# A nanobody against a rhamnogalacturonan endolyase

The surface this nanobody covers on its target, a rhamnogalacturonan endolyase from Lamiales, is built from β-strands, neighbouring loops and a little helix. It presents a mixture of charged, aromatic and aliphatic side chains.

Target sequence, which may be one domain of the enzyme: MDEREERGDSALFVEIDNGIVKITLSNPAGMITSIWYKNITNVLEYRLVEGRRGYYDIMWGKPDRNVSYFDRLECQSIRIVGETDDQVEVSFTRTWHQFLDGEVPLNIDKRYIVLRGLSGFYSYANLEHMAGWPDLNIYEARIAFKLHQDMIARTVGACGPSEVVGSFVV

Starting nanobody (VHH) sequence: EVQLVESGGGLVQAGGSLRLSCAASGSILSENMNRWYRQAPGKQRELVASIEDDGSTEYVDSVKGRFTISRDNAENTLYLQMNSLKPEDTAVYYCWDADEDGSSPAYWGQGTQVTVSS

The predicted pose of the binder on its target:
């Protein structure tokens, strides 16, 4: 099993590889730009722009309004939370400010965790609404994966790596 | 001001087909993400289908293979072709239009009723 250190502080992407799964994450936005399983092709649709392949999103609105907003939770900062022989955890954060337009009024901390020996990775997002911030309705919160067509065809009736594609602990 | 007007709903027998339309003004649908949602009585509004500005589509599992989302860019109109309709598809269907980067609000249509009788 090979766990690899997180790359490049100034790099455009962060790569995390445990020898079974390899993910790349945009820096600092924290969008999932590729998922490689056992060095098979990238299971995400790589012809899409990097911010539209794998991402969290929220559809939200202001109370008493018949409009909604769509936010893909692009972050501003990255931090390596921990890096051991058994685990890599990376945090991407966004701090909301009242002068930001179009962003959901929440602080965001997206986490990606890759464990030694696992044929997948964990991800979750902490969302924080601070006292005094505007009220909001959340209509929808998702994590989306845009799969490459060849990988979709391989998931039908198979046992093994293809059954794990798009399966995450959030 | 963005306006979305749905049409094409109605009463149909199980196994039948309907085509819903959503005509847009004040927004260019092909530059945005567009979706159909539905709301059955006593239930929350749920996603049915989505199409992005690049043409990629998504469907909820219960409609895959039966429903097709598309749009006509020249007519600025979003469509939902619904085939093999089931009583469970009975709902008010809503058109939805949003800027891909979130720089402006998303908008809802007024809804069109679809009723599938057994």
């Amino acid at each position: 099993m090979d766990e690899r250190e997180e790359r490049g502080d100034s790099a455009l992407f962060v790569e995390i590889d445990n020898g079974i799964v390899k993910i790349t994450l945009s820096n600092p936005a924290g969008m999932i730009t590729s998922i490689w399983y056992k060095n098979i092709t990238n299971v995400l649709e790589y012809r899409l722009v990097e911010g539209r392949r794998g991402y969290y999103d929220i559809m939200w609105g202001k109370p008493d309004r018949n409009v909604s907003y769509f936010d893909r939770l692009e972050c501003q900062s990255i931090r390596i939370v921990g890096e051991t022989d058994d685990q890599v955890e990376v945090s991407f954060t966004r701090t909301w400010h009242q002068f930001l337009d179009g962003e959901v009024p929440l602080n965001i901390d997206k986490r990606y965790i890759v464990l030694r020996g696992l044929s997948g990775f964990y991800s979750y997002a902490n969302l924080e609404h601070m006292a005094g911030w505007p009220d909001l309705n959340i209509y929808e919160a998702r994590i989306a994966f845009k799969l490459h067509q060849d990988m979709i065809a391989r998931t039908v009736g198979a046992c093994g790596p293809s059954e794990v594609v798009g399966s995450f602990v959030v | 001001e963005v306006q979305l007007v749905e049409s094409g709903g109605g009463l149909v027998q199980a196994g039948g087909s309907l085509r819903l339309s959503c005509a847009a003004s004040g927004s260019i649908l092909s530059e945005n993400m567009n979706r159909w949602y539905r709301q059955a009585p006593g239930k929350q509004r749920e996603l049915v289908a989505s199409i992005e500005d690049d043409g990629s589509t998504e469907y909820v599992d219960s409609v895959k293979g039966r429903f097709t989302i598309s749009r006509d860019n020249a007519e600025n109109t979003l469509y939902l072709q619904m085939n093999s309709l089931k009583p469970e598809d009975t709902a008010v269907y809503y058109c939805w239009d949003a800027d891909e980067d979130g720089s402006s609000p998303a908008y809802w249509g007024q809804g069109t009723q679809v009723t599938v009788s057994s």

Residues are numbered sequentially along each chain, without an antibody numbering scheme. Every structure here is computed, and every effect on binding reflects a model's assessment of the predicted interface, not a measurement. Each mutant is made from the running best and compared with it. At the outset this is the starting design, which the model cannot place on the target with confidence.

## The CDR3 loop

The first mutant combines E100→D and Y107→F in the binder's CDR3, and its predicted affinity for the target is reduced. One substitution shortens an acidic side chain, and the other removes an aromatic hydroxyl. Neither parent nor mutant has a reliable pose, so contacts cannot explain the difference. The starting design is kept.

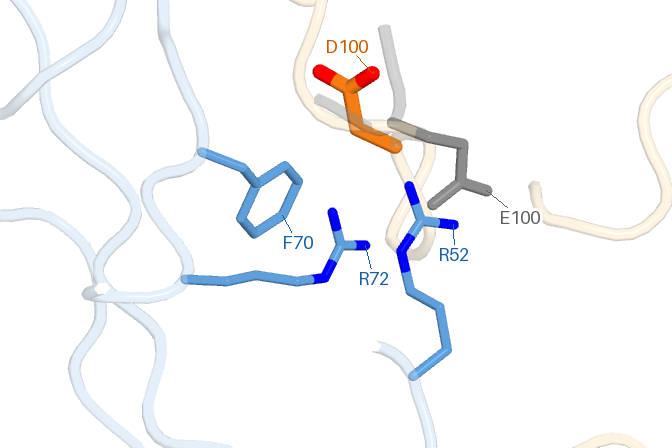
Binder E100→D near target R52, F70 and R72, with the old side chain in gray, the new one in orange and target residues in blue. The close-ups each come from a single predicted structure, whose polar contacts are dashed; a bond that most other predictions lack is treated as absent in the text.

Once P105→A is introduced, the nanobody is predicted to become a tighter binder. A pose now emerges, with A105 just brushing target S68 and Y69. So light a contact hardly accounts for the gain. Removing the proline ring may instead free the backbone of this particular loop to settle against the target. P105→A is carried forward.

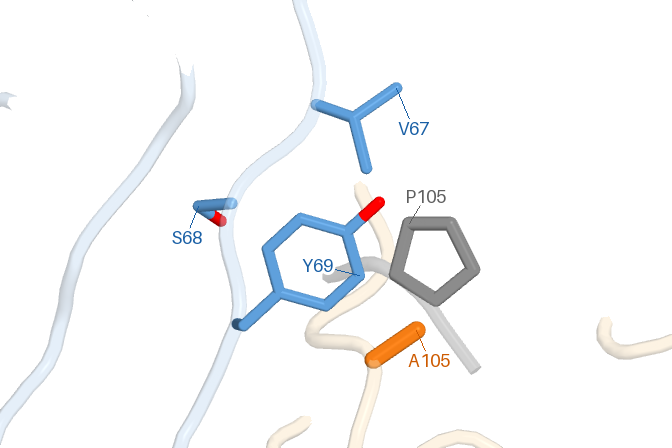
Binder P105→A beside target V67, S68 and Y69.

The modelled grip of the G102→P mutant loosens sharply, and no dependable pose remains. Binder G102 has no consistent contact with the target, so its value probably lies in the shape of CDR3. Glycine can adopt backbone angles that proline forbids, and the loop may need them here. Glycine stays.

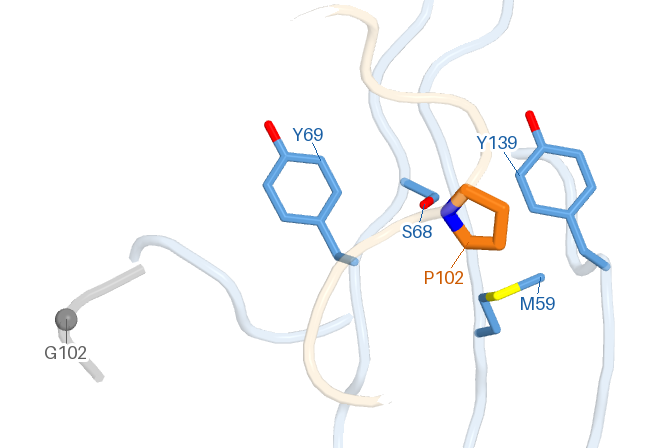
The G102→P mutant laid onto the earlier pose, with target M59, S68, Y69 and Y139.

Predicted affinity after G102→P together with A106→I is greatly reduced. In the running best, binder A106 rests against target S68 and shares a backbone-to-backbone hydrogen bond with it, whereas the mutant cannot be placed reliably. Because G102→P alone causes a similar collapse, this result says little about isoleucine. The pair is discarded.

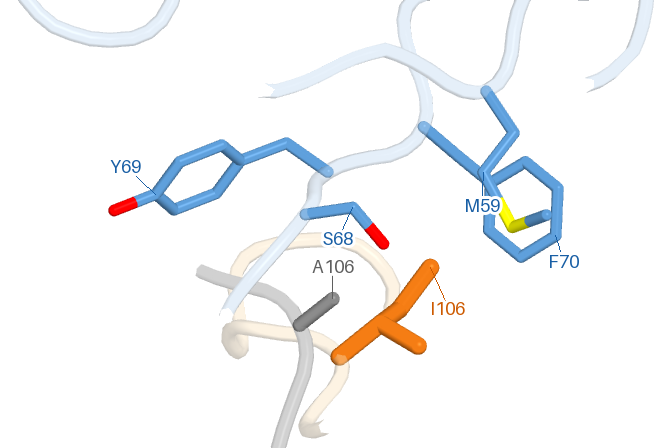
Binder A106→I with target M59, S68, Y69 and F70.

With E100→D and S103→G, the nanobody is expected to bind neither more tightly nor more weakly. Binder E100 packs against target R52 and forms salt bridges with R52 and R72. In a shifted pose, D100 keeps the bridges but gives up the packing, which suggests that either acid can serve these arginines. Binder position 103 merely trades a faint touch on target G102 for one on F70. The running best is unchanged.

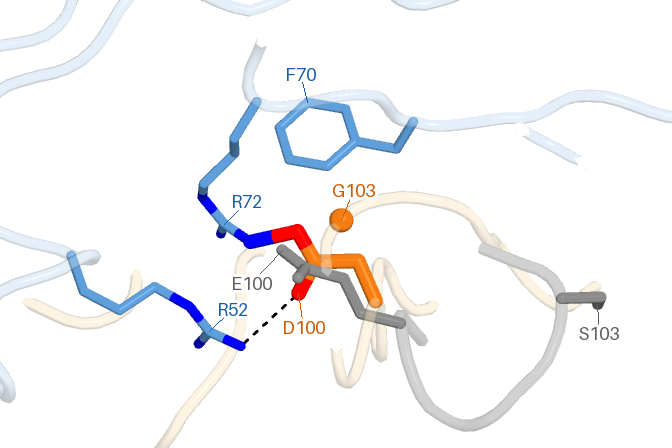
Binder E100→D and S103→G with target R52, F70 and R72.

The grip of the mutant carrying S103→P and A106→I is predicted to tighten. Where serine only grazed target G102, binder P103 lies against D71, G102 and E103. Binder I106 keeps the backbone hydrogen bond to target S68 and extends its packing to M59, Y69 and F70, a largely nonpolar patch well suited to a branched hydrocarbon side chain.

The pose also moves. Binder Y37 gains a hydrogen bond to target E140, and binder E52 exchanges a salt bridge with target R142 for one with R72. Binder E31 loses its backbone hydrogen bond to target R52, and binder M33 leaves R142. Better packing is a plausible source of the gain, although neither substitution can be credited alone. Both join P105→A in the running best.

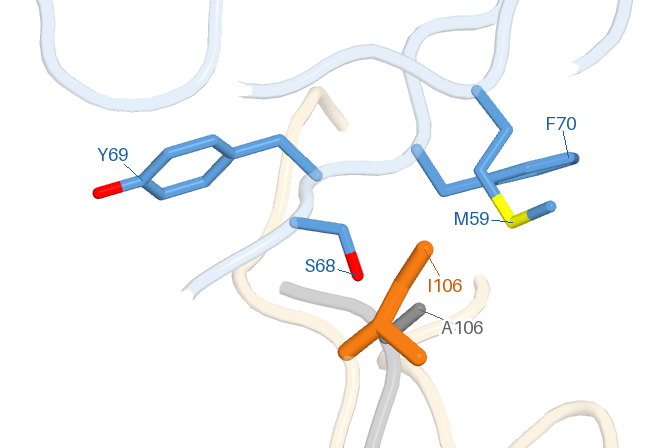
Binder A106→I shown against target M59, S68, Y69 and F70.

Computed affinity after S104→F falls steeply. Binder S104 pairs its backbone with that of target F70 through a hydrogen bond, while the mutant has no trustworthy pose. Phenylalanine could in principle make the same bond, so the likely problem is bulk, since a large ring may not fit where the two chains approach so closely. Serine is retained.

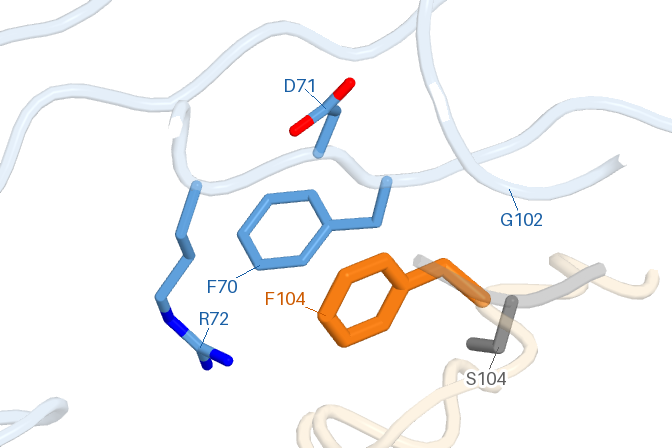
Binder S104→F with target F70, D71, R72 and G102.

## CDR2, CDR3 and the basic patch

Once E52→W is introduced in CDR2, the nanobody becomes a much weaker binder in the prediction. Binder E52 forms salt bridges with target R72 and K146, and with tryptophan in its place the model no longer settles on a pose. The substitution removes a complementary charge and adds a large ring, either of which could disrupt the site. It is not kept.

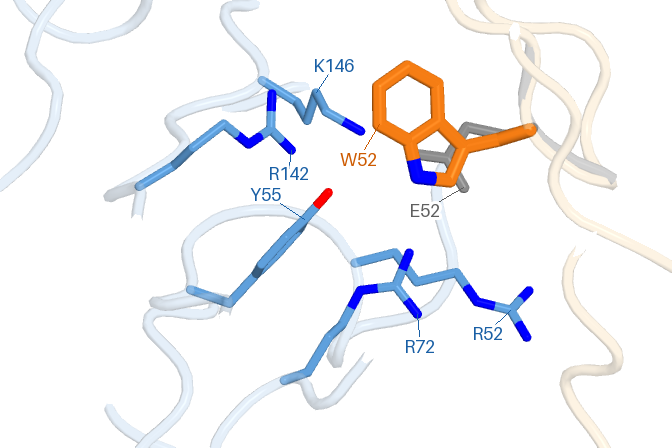
The E52→W mutant laid onto the earlier pose, with target R52, Y55, R72, R142 and K146.

The predicted grip of the mutant combining E100→D and G102→P loosens greatly. Beforehand, binder E100 packs on target R52, bridges to R52 and R72, and makes a backbone hydrogen bond with R72, while binder G102 skims F70. Afterwards the pose is uncertain. Proline is the likelier cause, since it is damaging alone and aspartate has been tolerated in another pairing. The running best stands.

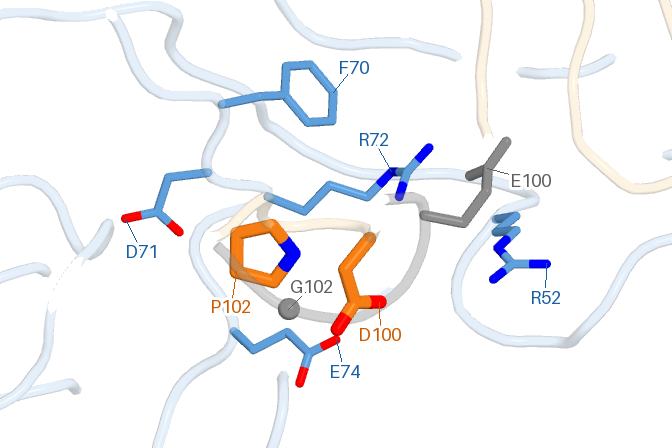
The E100→D, G102→P mutant laid onto the earlier pose, with target R52, F70, D71, R72 and E74.

Modelled affinity after E52→D is essentially unchanged. The shorter binder acid keeps the salt bridge to target K146 but loses the one to R72, and binder E100 also loses its bridge to R72. Set beside the tryptophan result, this suggests that a modestly sized acid matters more at this position than its exact set of partners. Glutamate remains in the running best.

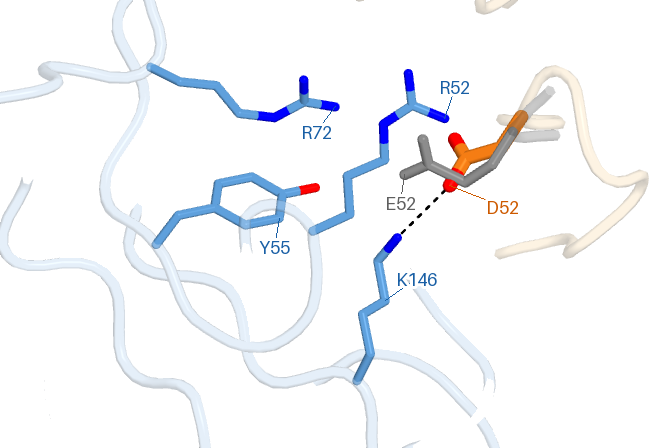
Binder E52→D with target R52, Y55, R72 and K146.

With E100→D and A105→P, the nanobody is predicted to bind more tightly. Binder D100 preserves the packing, salt bridges and backbone hydrogen bond of the glutamate, and adds a backbone hydrogen bond with target R52. The restored P105 packs on target Y69, as alanine did. In CDR2, binder E52 gains a salt bridge to target R52, and binder D54 a hydrogen bond to the backbone of target V49.

The shorter acid may draw the loop closer to the arginines, and proline may now steady a CDR3 reshaped by P103 and I106. Their contributions cannot be separated, but a proline that was better removed from the starting loop is evidently acceptable in this one. This mutant becomes the running best.

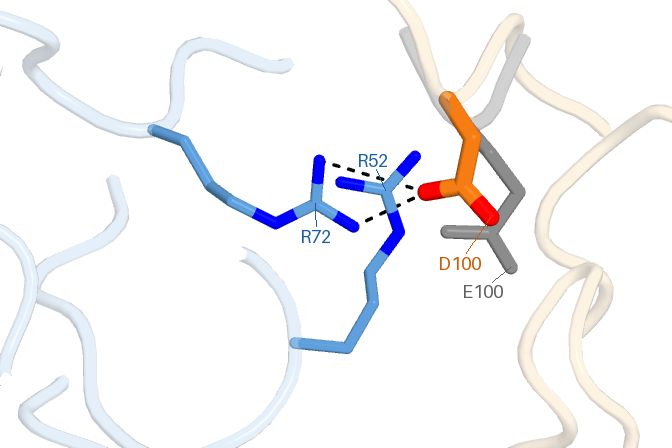
Binder E100→D with target R52 and R72.

## The aromatic patch and the surrounding charges

The grip of the mutant with P103→I and I106→T loosens in the model. Binder I103 only glances off target Y69, D101 and G102, in place of proline's packing on D71, G102 and E103. The smaller, more polar T106 keeps the backbone hydrogen bond to target S68 but loses isoleucine's packing on M59, S68, Y69 and F70.

As the pose shifts, binder R35, Y37 and E52 lose their polar links to target D57, E140 and R52, respectively. New links from binder E31 to target R52, E52 to R142 and W96 to S68 apparently do not compensate. The result again points to packing at binder positions 103 and 106, without distinguishing them, and both substitutions are dropped.

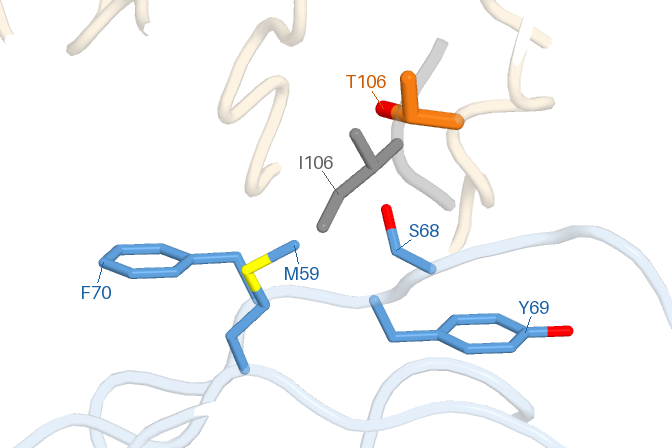
Binder I106→T with target M59, S68, Y69 and F70.

Predicted affinity after E52→D and P105→M stays about the same. Binder D52 still packs on target R52 and bridges to R72 and K146, but lacks glutamate's salt bridge to R52 and hydrogen bond to Y55. Binder D100 loses its backbone hydrogen bond with R72. Meanwhile M105 reaches target V67 as well as Y69. The added packing may offset the polar losses, or both changes may matter little. Neither is adopted.

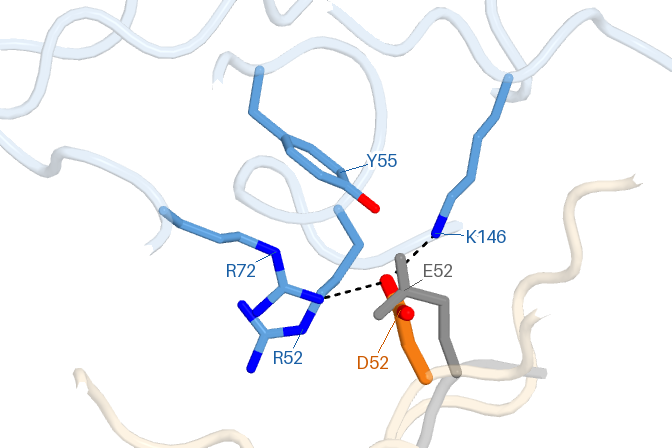
Binder E52→D among target R52, Y55, R72 and K146.

Once Y59→F and P105→T are introduced, the nanobody is expected to be a weaker binder. Position 59, in its CDR2, makes no sustained target contact with either ring, and T105 packs on target Y69 as proline does. The visible loss lies elsewhere, in the hydrogen bond from binder D54 to the backbone of target V49. Local contacts do not explain the result or show which substitution is responsible. The running best is kept.

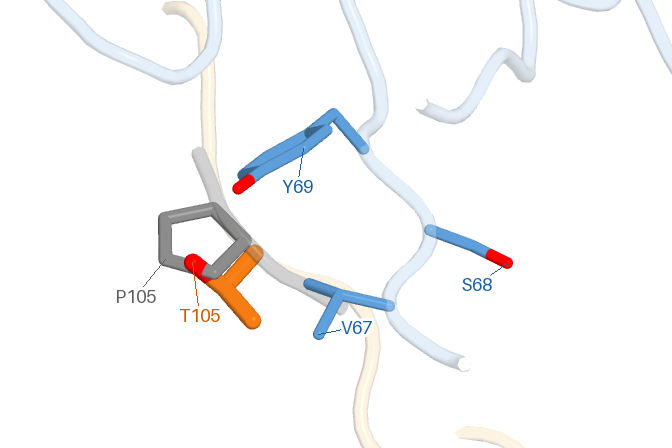
Binder P105→T beside target V67, S68 and Y69.

The computed grip of the mutant with E58→L and P103→R loosens markedly. In CDR2, leucine cannot replace the salt bridge from binder E58 to target R142 and makes no lasting contact. Binder R103 gives up proline's packing on target D71, G102 and E103 and only brushes Y69, forming no salt bridge with those acids.

In the altered pose, binder R35 loses target D57, and binder E52 leaves R52 and R72 for R142, while binder D53 picks up R72. Lost charge pairing and lost packing could both contribute. Neither substitution is carried forward.

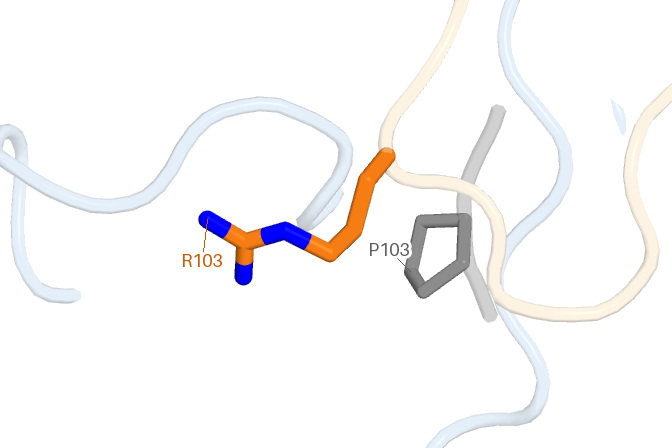
Binder P103→R, with the old binder laid onto the new pose and no target residue close enough to be drawn.

## The whole interface

The best design overall differs from the start by E100→D, S103→P and A106→I, with position 105 back at its original proline. It has a confidently modelled interface and is predicted to bind far better than the starting nanobody.

Final sequence: EVQLVESGGGLVQAGGSLRLSCAASGSILSENMNRWYRQAPGKQRELVASIEDDGSTEYVDSVKGRFTISRDNAENTLYLQMNSLKPEDTAVYYCWDADDDGPSPIYWGQGTQVTVSS

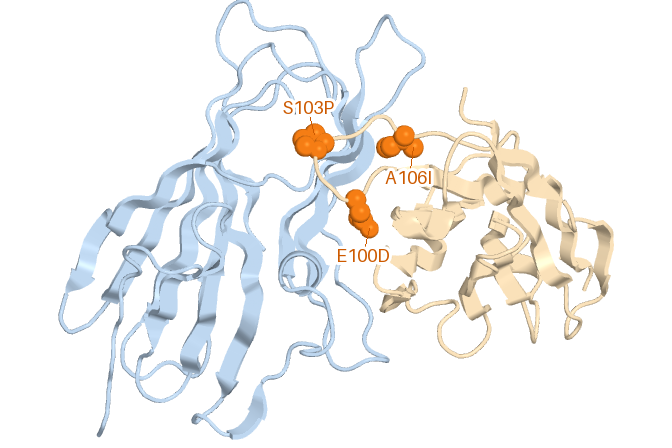
The final complex, with the target in pale blue, the binder in pale orange and side chains that differ from the start as orange spheres.

## What this target wants from a binder

The predictions favor acidic side chains facing the target's basic residues. Binder E52 meets target R52, R72 and K146, D100 meets R52 and R72, D53 meets R52, and E58 meets R142. Either acid is tolerated at binder positions 52 and 100, although the best design has glutamate at the former and aspartate at the latter. Alongside them, binder R35 pairs with target D57 and E140, despite the like charge of R142 nearby, and binder D54 and S56 rest on target L48.

The predictions also favor hydrophobic cover for target M59, Y69 and F70. Binder I106 touches all of these, supported by M33, W96 and the framework residues Y37 and W108, whose roles are inferred from contacts alone. Binder P103 fits against target D71, G102 and E103, while S104 and I106 hold the backbone of target F70 and S68. Binder position 105 packs on Y69 with several different side chains, and the preferred one seems to depend on the rest of the loop.

The clearest things to avoid in the binder are proline at 102, where glycine appears to serve the loop's shape, and bulky aromatics in place of S104 or E52. With less certainty, because they appear only in paired substitutions, the predictions also disfavor isoleucine or arginine at 103, threonine at 105 or 106, and removal of the charge at 58.